Scientist: The target is an isochorismatase from Bacillaceae, with this sequence: MSKSALVIIDVQNAMFDEGVYNGEQLLEELQMLIVTARESSVPIFHVQHNEAPGESLENGSVGWEIRQEITPKGQDVVIQKTTPDAFYRTNFLDELMRYEVEHLLVTGIQTEVCVDTTMRSAFNHGYKVSLVSDAHSTFDNEILTADKIIAHHNQTLRFFGKVIKRNECTF

The starting minibinder is: RRRFRRGGGPLDDLEEDALEEARRPFNEIRDAAIREQLRIYAETGDEAVLEELGRFLRALRAELKAVEAGIEREFEALRRQ

A model of the two together, with the target as the first chain:
């Protein structure tokens, strides 16, 4: 059995203030995953994005705070990042090695940016990766609606790992 | 059709299918319990609700792990034939 970790990317207040697609349902799926992970002694890694002063994710602002519904607790790990790649110039790899993690369950925001980038980076670092298909989200952009971006990435990212529904996840 | 597929032989695919099938009813029970107990906790603030949930989920997980181990032993035996 591979040692798993739950990875929750950038689920921060500003994303919800800006109207992330299906934000309430995303939080519900994440709460289910968190309860399941804790009861199975699976470590939880929150990735928190930081922006410069004046931007919506400015370090220390209300917008920057991780959503109250999934507040990091006790032994949860919080990784601070400034790029889409949770590995780039962070302690993420060191922390994953300390917990002897072999498999990442990836969730969070944005599907096509930080989720995509981090999943591919994890694959390149040699991790087994599973994307939780109903536990990531994004925004409409000029080209595609959020639902189409999500569906497209659930198909494309199968190249880099498994894509599984939240209710099919076990620890 | 599919360009990429999971590797392994026919017994690996059958074992994964068997494990997924065994997990499904346990996951359904797990999810129902979490939803109901979190709803009650939100309404009452009673910490005993969360403690009961934790005990139930631990027991449920232990039962599933035993079922999974049985399936894995069956496929290990099949591979030796």

All structures and binding effects discussed here are computed predictions, and none is a measurement.

If the binder takes Asp31 to Ser and Lys65 to Arg, what do you anticipate for binding?

Colleague: A large predicted decline. In the parent, Asp31 on helix 1 lies against target Met32 and forms a salt bridge with target Arg166, while Lys65 on helix 2 hydrogen-bonds to the target's Phe171 backbone. The candidate has no reliable placement. Serine cannot keep the charge pair, which may matter, but neither change is tested alone.

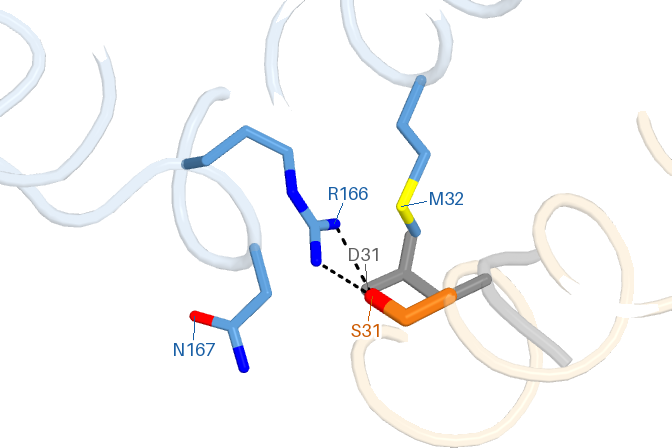
Binder Asp31 to Ser, with the old side chain gray, the new one orange, and target Met32, Arg166 and Asn167 blue. Only one of the repeated predictions is pictured each time, with dashes for its possible hydrogen bonds; the text counts only contacts that most of the models share.

Scientist: Would you expect Phe4 to Met and Glu16 to Asp to help the binder engage?

Colleague: No, predicted engagement is about the same, so the parent stays. In the binder's opening loop, methionine rests on target Phe159 as phenylalanine does, suggesting that either hydrophobic side chain serves. On helix 1, Asp16 gives up only a glancing contact with target Lys162.

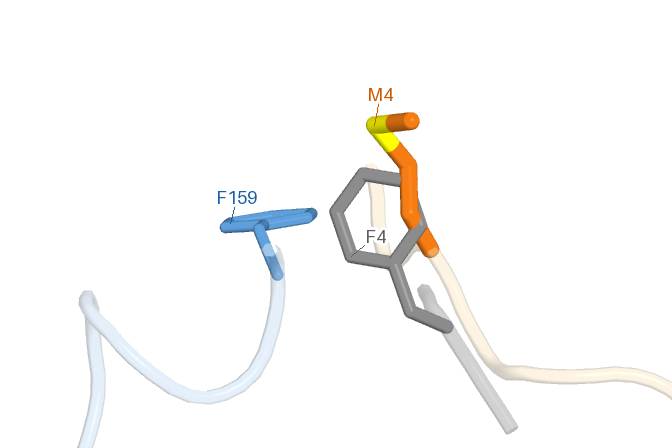
Binder Phe4 to Met, with target Phe159.

Scientist: Is complex formation favoured or disfavoured by Glu16 to Pro and Glu68 to Tyr?

Colleague: Strongly disfavoured in the prediction, with no dependable binding mode. The parent's Glu16 only brushes target Lys162, as Glu68 on helix 2 does target Met1, so these contacts explain little. Proline might disturb helix 1, though tyrosine could also contribute.

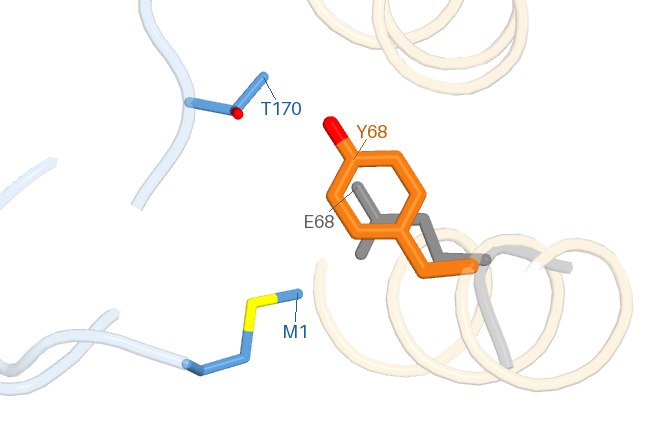
Binder Glu68 to Tyr, overlaid on the parent's pose, with target Met1 and Thr170.

Scientist: After Arg23 to Lys and Leu64 to Glu, does binding go down?

Colleague: Yes, predicted binding falls sharply, and the binder's position becomes uncertain. In the parent, Arg23 on helix 1 rests against target Thr170, which Leu64 grazes from helix 2. Lysine may fit less well, or glutamate may put a charge where a nonpolar group is preferred.

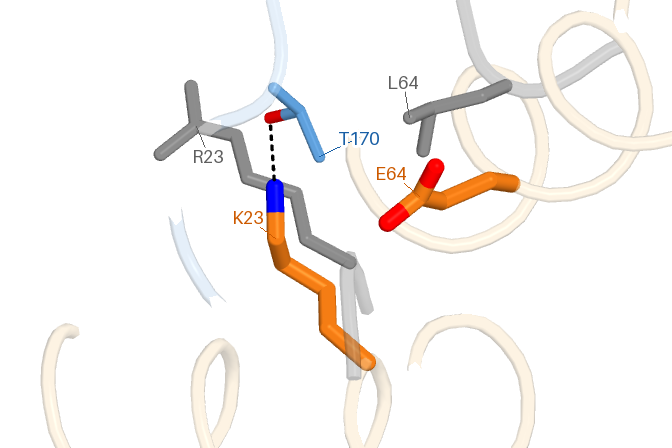
Binder Arg23 to Lys and Leu64 to Glu, with target Thr170.

Scientist: True or false: Glu16 to Asp with Ile40 to Leu makes a weaker binder.

Colleague: False; predicted binding barely shifts, and the parent is kept. Binder position 16 again loses its faint touch on target Lys162, and position 40 on helix 1 has no lasting target contact with either side chain. Binder Glu20 now sits near the similarly charged target Glu168, without an evident net cost.

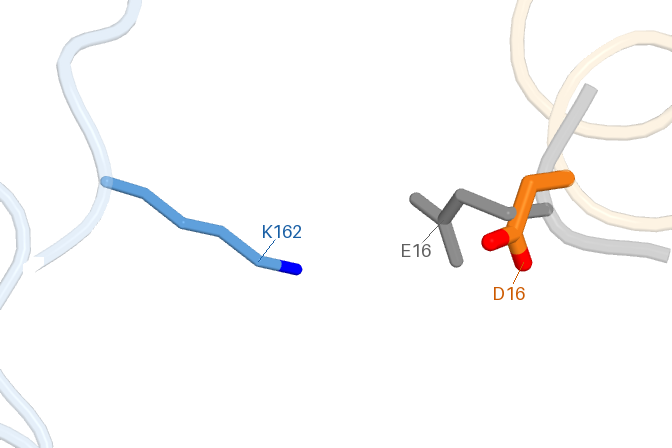
Binder Glu16 to Asp, with target Lys162.

Scientist: Suppose the parent acquires Phe4 to Gly and Arg61 to His. Which way would binding move?

Colleague: Downward, the prediction says. Glycine has no side chain to cover target Phe159. On helix 2, the parent's Arg61 lies against target Ser40 and hydrogen-bonds to it and to the Phe171 backbone, whereas the shorter histidine scarcely reaches either. Either loss could account for the decline.

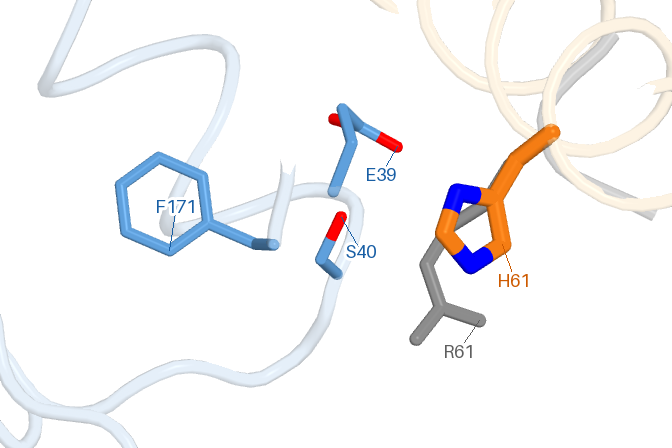
Binder Arg61 to His, with target Glu39, Ser40 and Phe171.

Scientist: What would you anticipate from Arg35 to Glu and Glu68 to Met?

Colleague: A steep decline in predicted binding, without a trustworthy pose. The parent's Arg35 on helix 1 leans on target Met32 near target Arg166, while Glu68 just skims target Met1. Reversing the charge beside Arg166 looks attractive, but lost packing on Met32 may outweigh that. The two changes cannot be separated here.

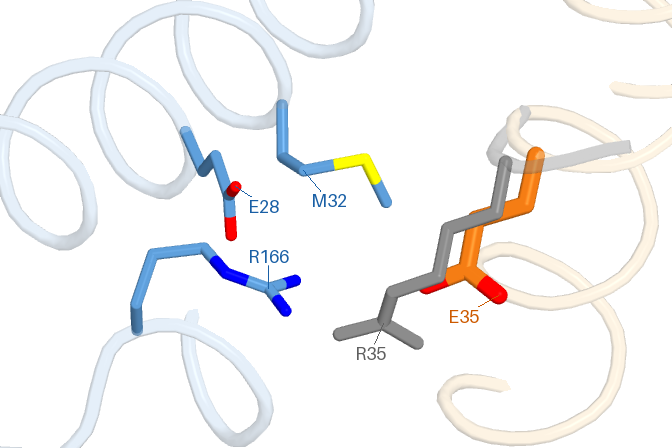
Binder Arg35 to Glu, with target Glu28, Met32 and Arg166.

Scientist: Should Arg30 to Glu and Glu72 to Leu help the binder engage?

Colleague: No, they are predicted to hinder it severely, leaving no settled placement. The parent's Arg30 on helix 1 contacts target Thr36 and hydrogen-bonds to the backbones of target Asn167 and Cys169. Glutamate cannot donate those bonds, which may matter more than relieving repulsion from target Arg166. Binder Glu72 on helix 2 only grazes target Met1, though its replacement could contribute.

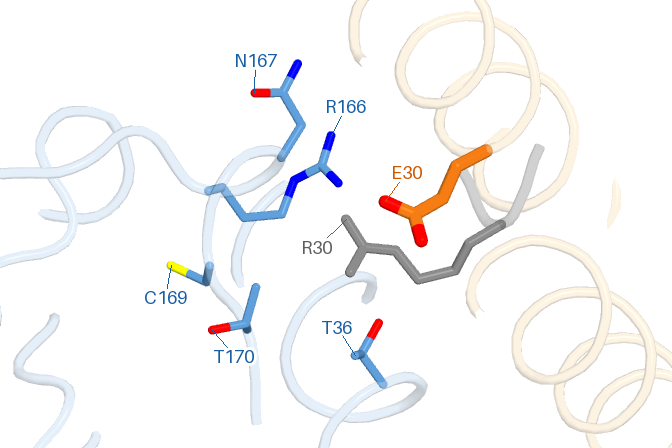
Binder Arg30 to Glu, with target Thr36, Arg166, Asn167 and Cys169.

Scientist: Do Pro10 to Gly, Ile34 to Val and Arg61 to His favour or disfavour the complex?

Colleague: They heavily disfavour it in the model, and no clear pose emerges. On the parent's helix 1, Pro10 has no stable target contact, while Ile34 sits on target Met32 and Val35. His61 appears in a second losing candidate, hinting that arginine's bonds to target Ser40 and Phe171 matter, although it never changes alone.

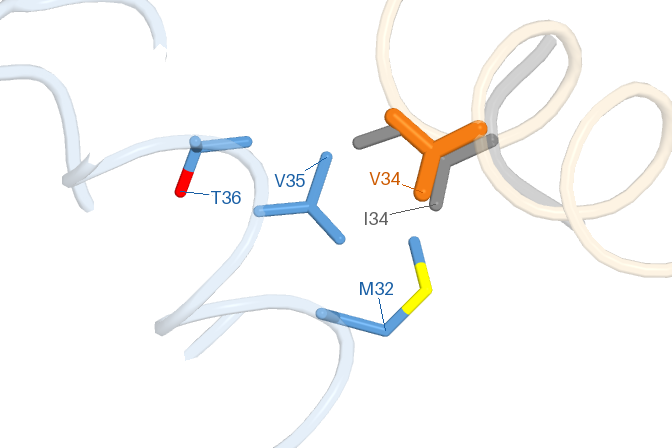
Binder Ile34 to Val, with target Met32, Val35 and Thr36.

Scientist: With Phe4 to Met, Glu16 to Asp and Gln37 to Lys, does binding drop?

Colleague: No, predicted binding rises instead, and this candidate becomes the parent. Binder Met4 keeps the contact with target Phe159, and Asp16 loses the light touch on target Lys162. That pair makes little difference by itself, which points to Lys37 on helix 1. Neither glutamine nor lysine there holds a target contact, so the contacts leave the gain unexplained.

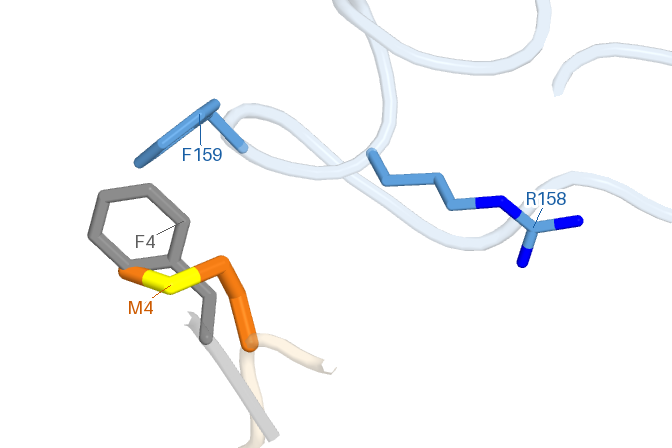
Binder Phe4 to Met, with target Arg158 and Phe159.

Scientist: True or false: Ile34 to Val with Ile40 to Leu weakens this parent.

Colleague: True, predicted binding is weaker. Binder Val34 still meets target Met32 and Val35, and position 40 still has no steady partner. Elsewhere, binder Asn27 gains a hydrogen bond to target Thr170, while binder Lys65 loses its bond to the target's Phe171 backbone. The interface may shift subtly, but no clear cause stands out.

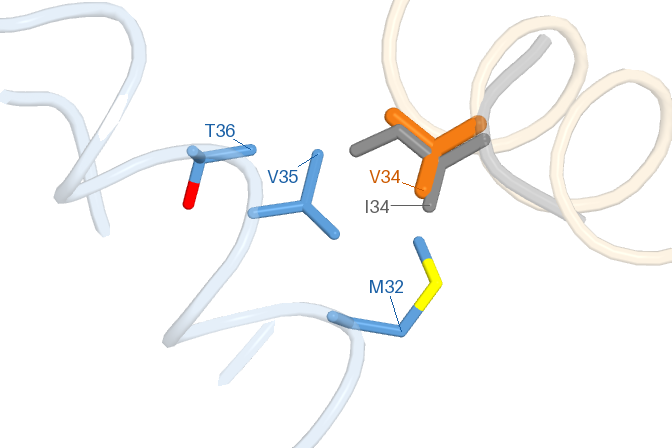
Binder Ile34 to Val, with target Met32, Val35 and Thr36.

Scientist: If the parent acquires Ile34 to Trp, Leu57 to Arg and Arg61 to Val, where does binding move?

Colleague: Far downward, by the prediction, with no convincing placement. Tryptophan may be too bulky against target Met32 and Val35, and valine cannot supply the hydrogen bonds of binder Arg61. The parent's Leu57 on helix 2 rests on target Glu39; any attraction arginine offers there fails to rescue the combination.

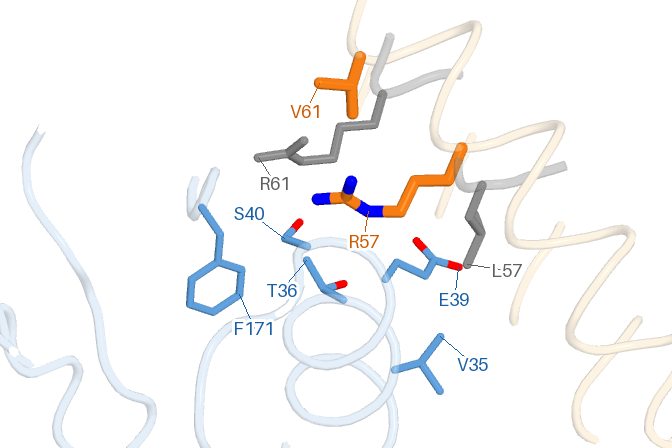
Binder Leu57 to Arg and Arg61 to Val, with target Glu39, Ser40 and Phe171.

Scientist: What outcome do you anticipate for Arg23 to Phe, Asp31 to Glu and Leu57 to Glu?

Colleague: A major predicted decline, with the pose unresolved. Phenylalanine may suit target Thr170 less well than arginine. Binder Glu31 keeps its charge but may be too long to pair neatly with target Arg166, and Glu57 could repel target Glu39. Any of these might be responsible.

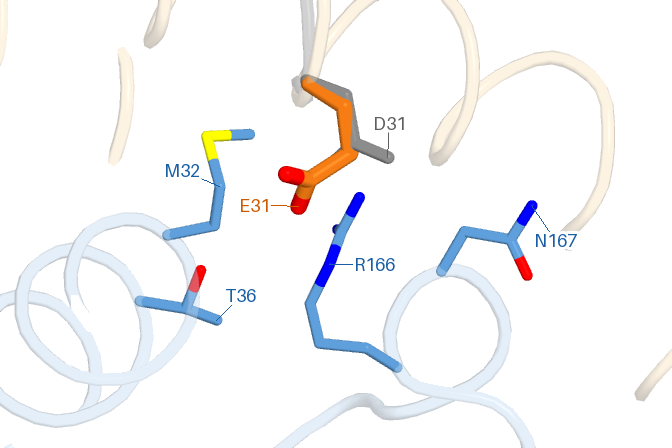
Binder Asp31 to Glu, overlaid on the parent's pose, with target Met32, Thr36, Arg166 and Asn167.

Scientist: Would Glu20 to Met, Asp31 to Tyr and Arg35 to Met help engagement?

Colleague: No, modelled engagement is much poorer, and the binder has no definite position. The methionines remove like charges near target Glu168 and Arg166, but tyrosine cannot form the salt bridge to Arg166 and may crowd target Met32. Replacing binder Asp31 again accompanies a large loss, though always alongside other changes.

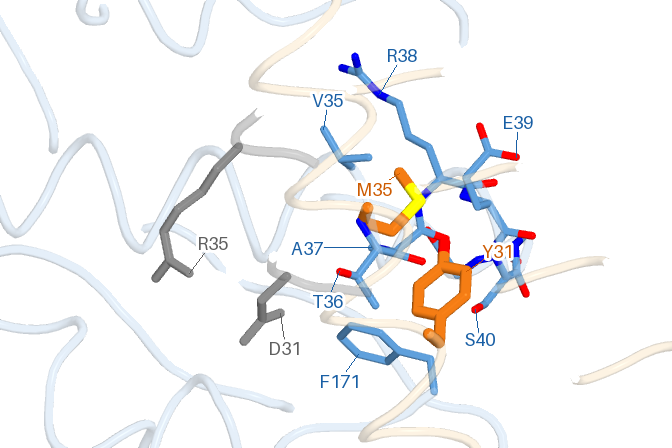
Binder Asp31 to Tyr and Arg35 to Met, overlaid on the parent's pose, with target Val35, Thr36, Glu39, Ser40 and Phe171.

Scientist: Is the complex favoured or disfavoured by Ile34 to Val and Ala59 to Pro?

Colleague: Favoured, by the prediction, and both changes carry forward. Binder Val34 retains the packing on target Met32 and Val35, and position 59 on helix 2 has no regular target contact before or after. Binder Arg6 now meets target Phe159 and Gly161, and binder Asp16 forms a salt bridge with target Lys162, although Lys65 loses its backbone bond. Since Val34 also occurs in losing candidates, proline may help, perhaps by bending helix 2 and reseating the binder.

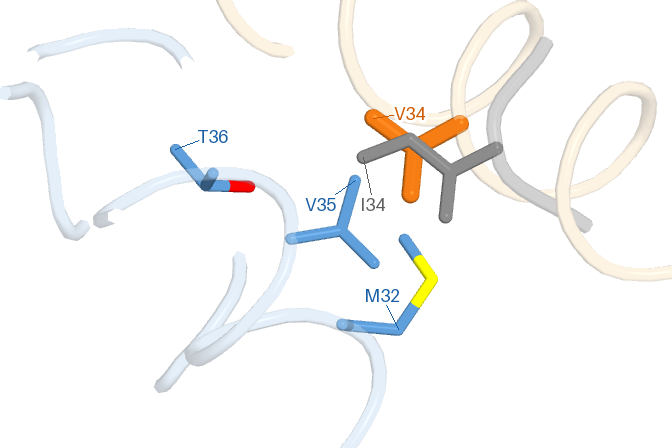
Binder Ile34 to Val, with target Met32, Val35 and Thr36.

Scientist: After Glu20 to Thr and Tyr41 to Val, does binding go down?

Colleague: No, predicted binding goes up, making this the new parent. On helix 1, Thr20 removes a negative charge near target Glu168, and Val41 drops a marginal contact with target Lys73; neither new residue holds a target contact. Binder Leu50 now reaches target Val35, while Arg6 leaves target Gly161 and Arg30 loses its bond to target Asn167. Reduced repulsion or the added packing could explain the gain.

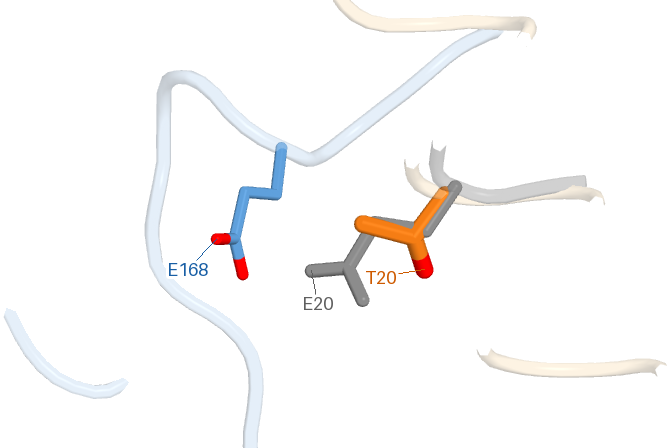
Binder Glu20 to Thr, with target Glu168.

Scientist: True or false: Asp16 to Glu with Leu38 to Tyr makes a weaker binder.

Colleague: True, much weaker in the prediction. Binder Glu16 keeps the salt bridge to target Lys162, and Tyr38 on helix 1 meets target Gln31 and Val35 as leucine does. However, binder Glu47 loses its salt bridge to target Lys73, and Leu50 comes off target Val35. The larger tyrosine may push that part of helix 2 away.

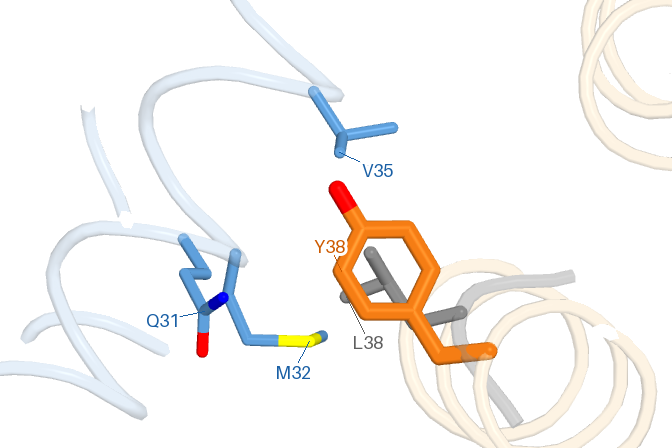
Binder Leu38 to Tyr, with target Gln31, Met32 and Val35.

Scientist: Suppose the parent takes Arg1 to Leu and Asn27 to Ser. Which direction would binding move?

Colleague: Downward, according to the model, so the parent stays. Binder position 1 has no consistent target contact either way. On helix 1, Ser27 keeps the hydrogen bond to the target's Asn167 backbone but lacks asparagine's bond to target Thr170. That may be the cost, even though binder Arg30 regains its bond to Asn167.

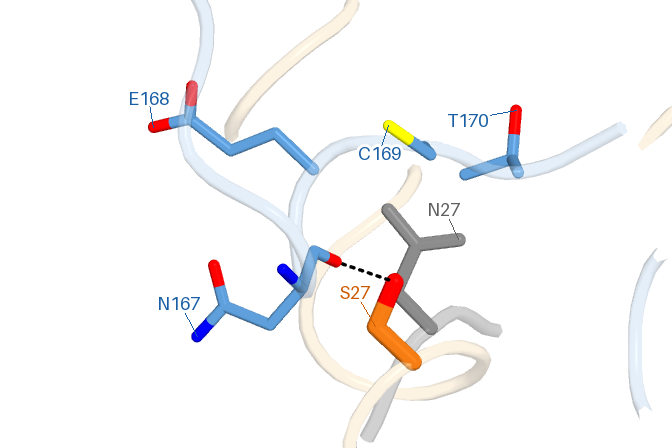
Binder Asn27 to Ser, with target Asn167, Glu168, Cys169 and Thr170.

Scientist: Which design comes out best overall?

Colleague: The one carrying Phe4 to Met, Glu16 to Asp, Glu20 to Thr, Ile34 to Val, Gln37 to Lys, Tyr41 to Val and Ala59 to Pro. It is predicted to bind far better than the start, with a confidently modelled interface. Its sequence is: RRRMRRGGGPLDDLEDDALTEARRPFNEIRDAAVREKLRIVAETGDEAVLEELGRFLRPLRAELKAVEAGIEREFEALRRQ

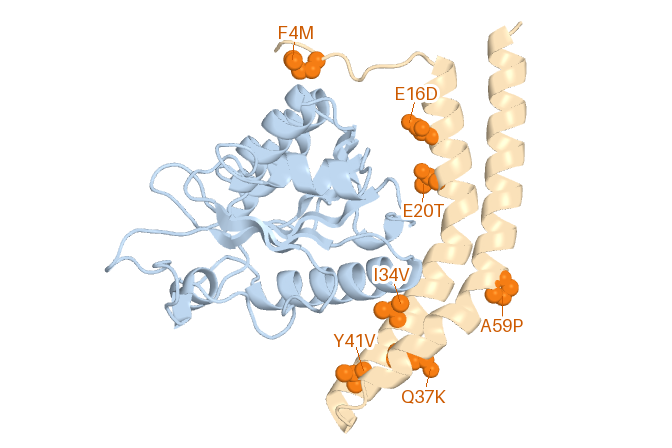
The whole final complex, with the target pale blue, the binder pale orange, and side chains that differ from the start as orange spheres.

Scientist: What does this target want from a binder?

Colleague: The predictions favour moderately sized hydrophobic side chains, binder Val34, Leu38 and Leu50, over the target's Met32 and Val35 patch. They also favour Leu57 against target Glu39, Arg23 and Phe26 on target Thr170, Arg35 on target Met32, and methionine or phenylalanine at position 4 on target Phe159.

The favoured polar contacts pair binder Asp31, Asp16 and Glu47 with target Arg166, Lys162 and Lys73, respectively. Binder Asn27, Arg30 and Arg61 hydrogen-bond to the target's C-terminal stretch, with Arg61 also engaging target Glu39 and Ser40. A neutral position 20, Lys37, Val41 and Pro59 accompany gains, perhaps indirectly.

The predictions argue against replacing binder Asp31, shortening positions 27 or 61, putting bulky aromatics at 34 or 38, and placing acids at 30, 35 or 57, though each warning rests on changes made in combination.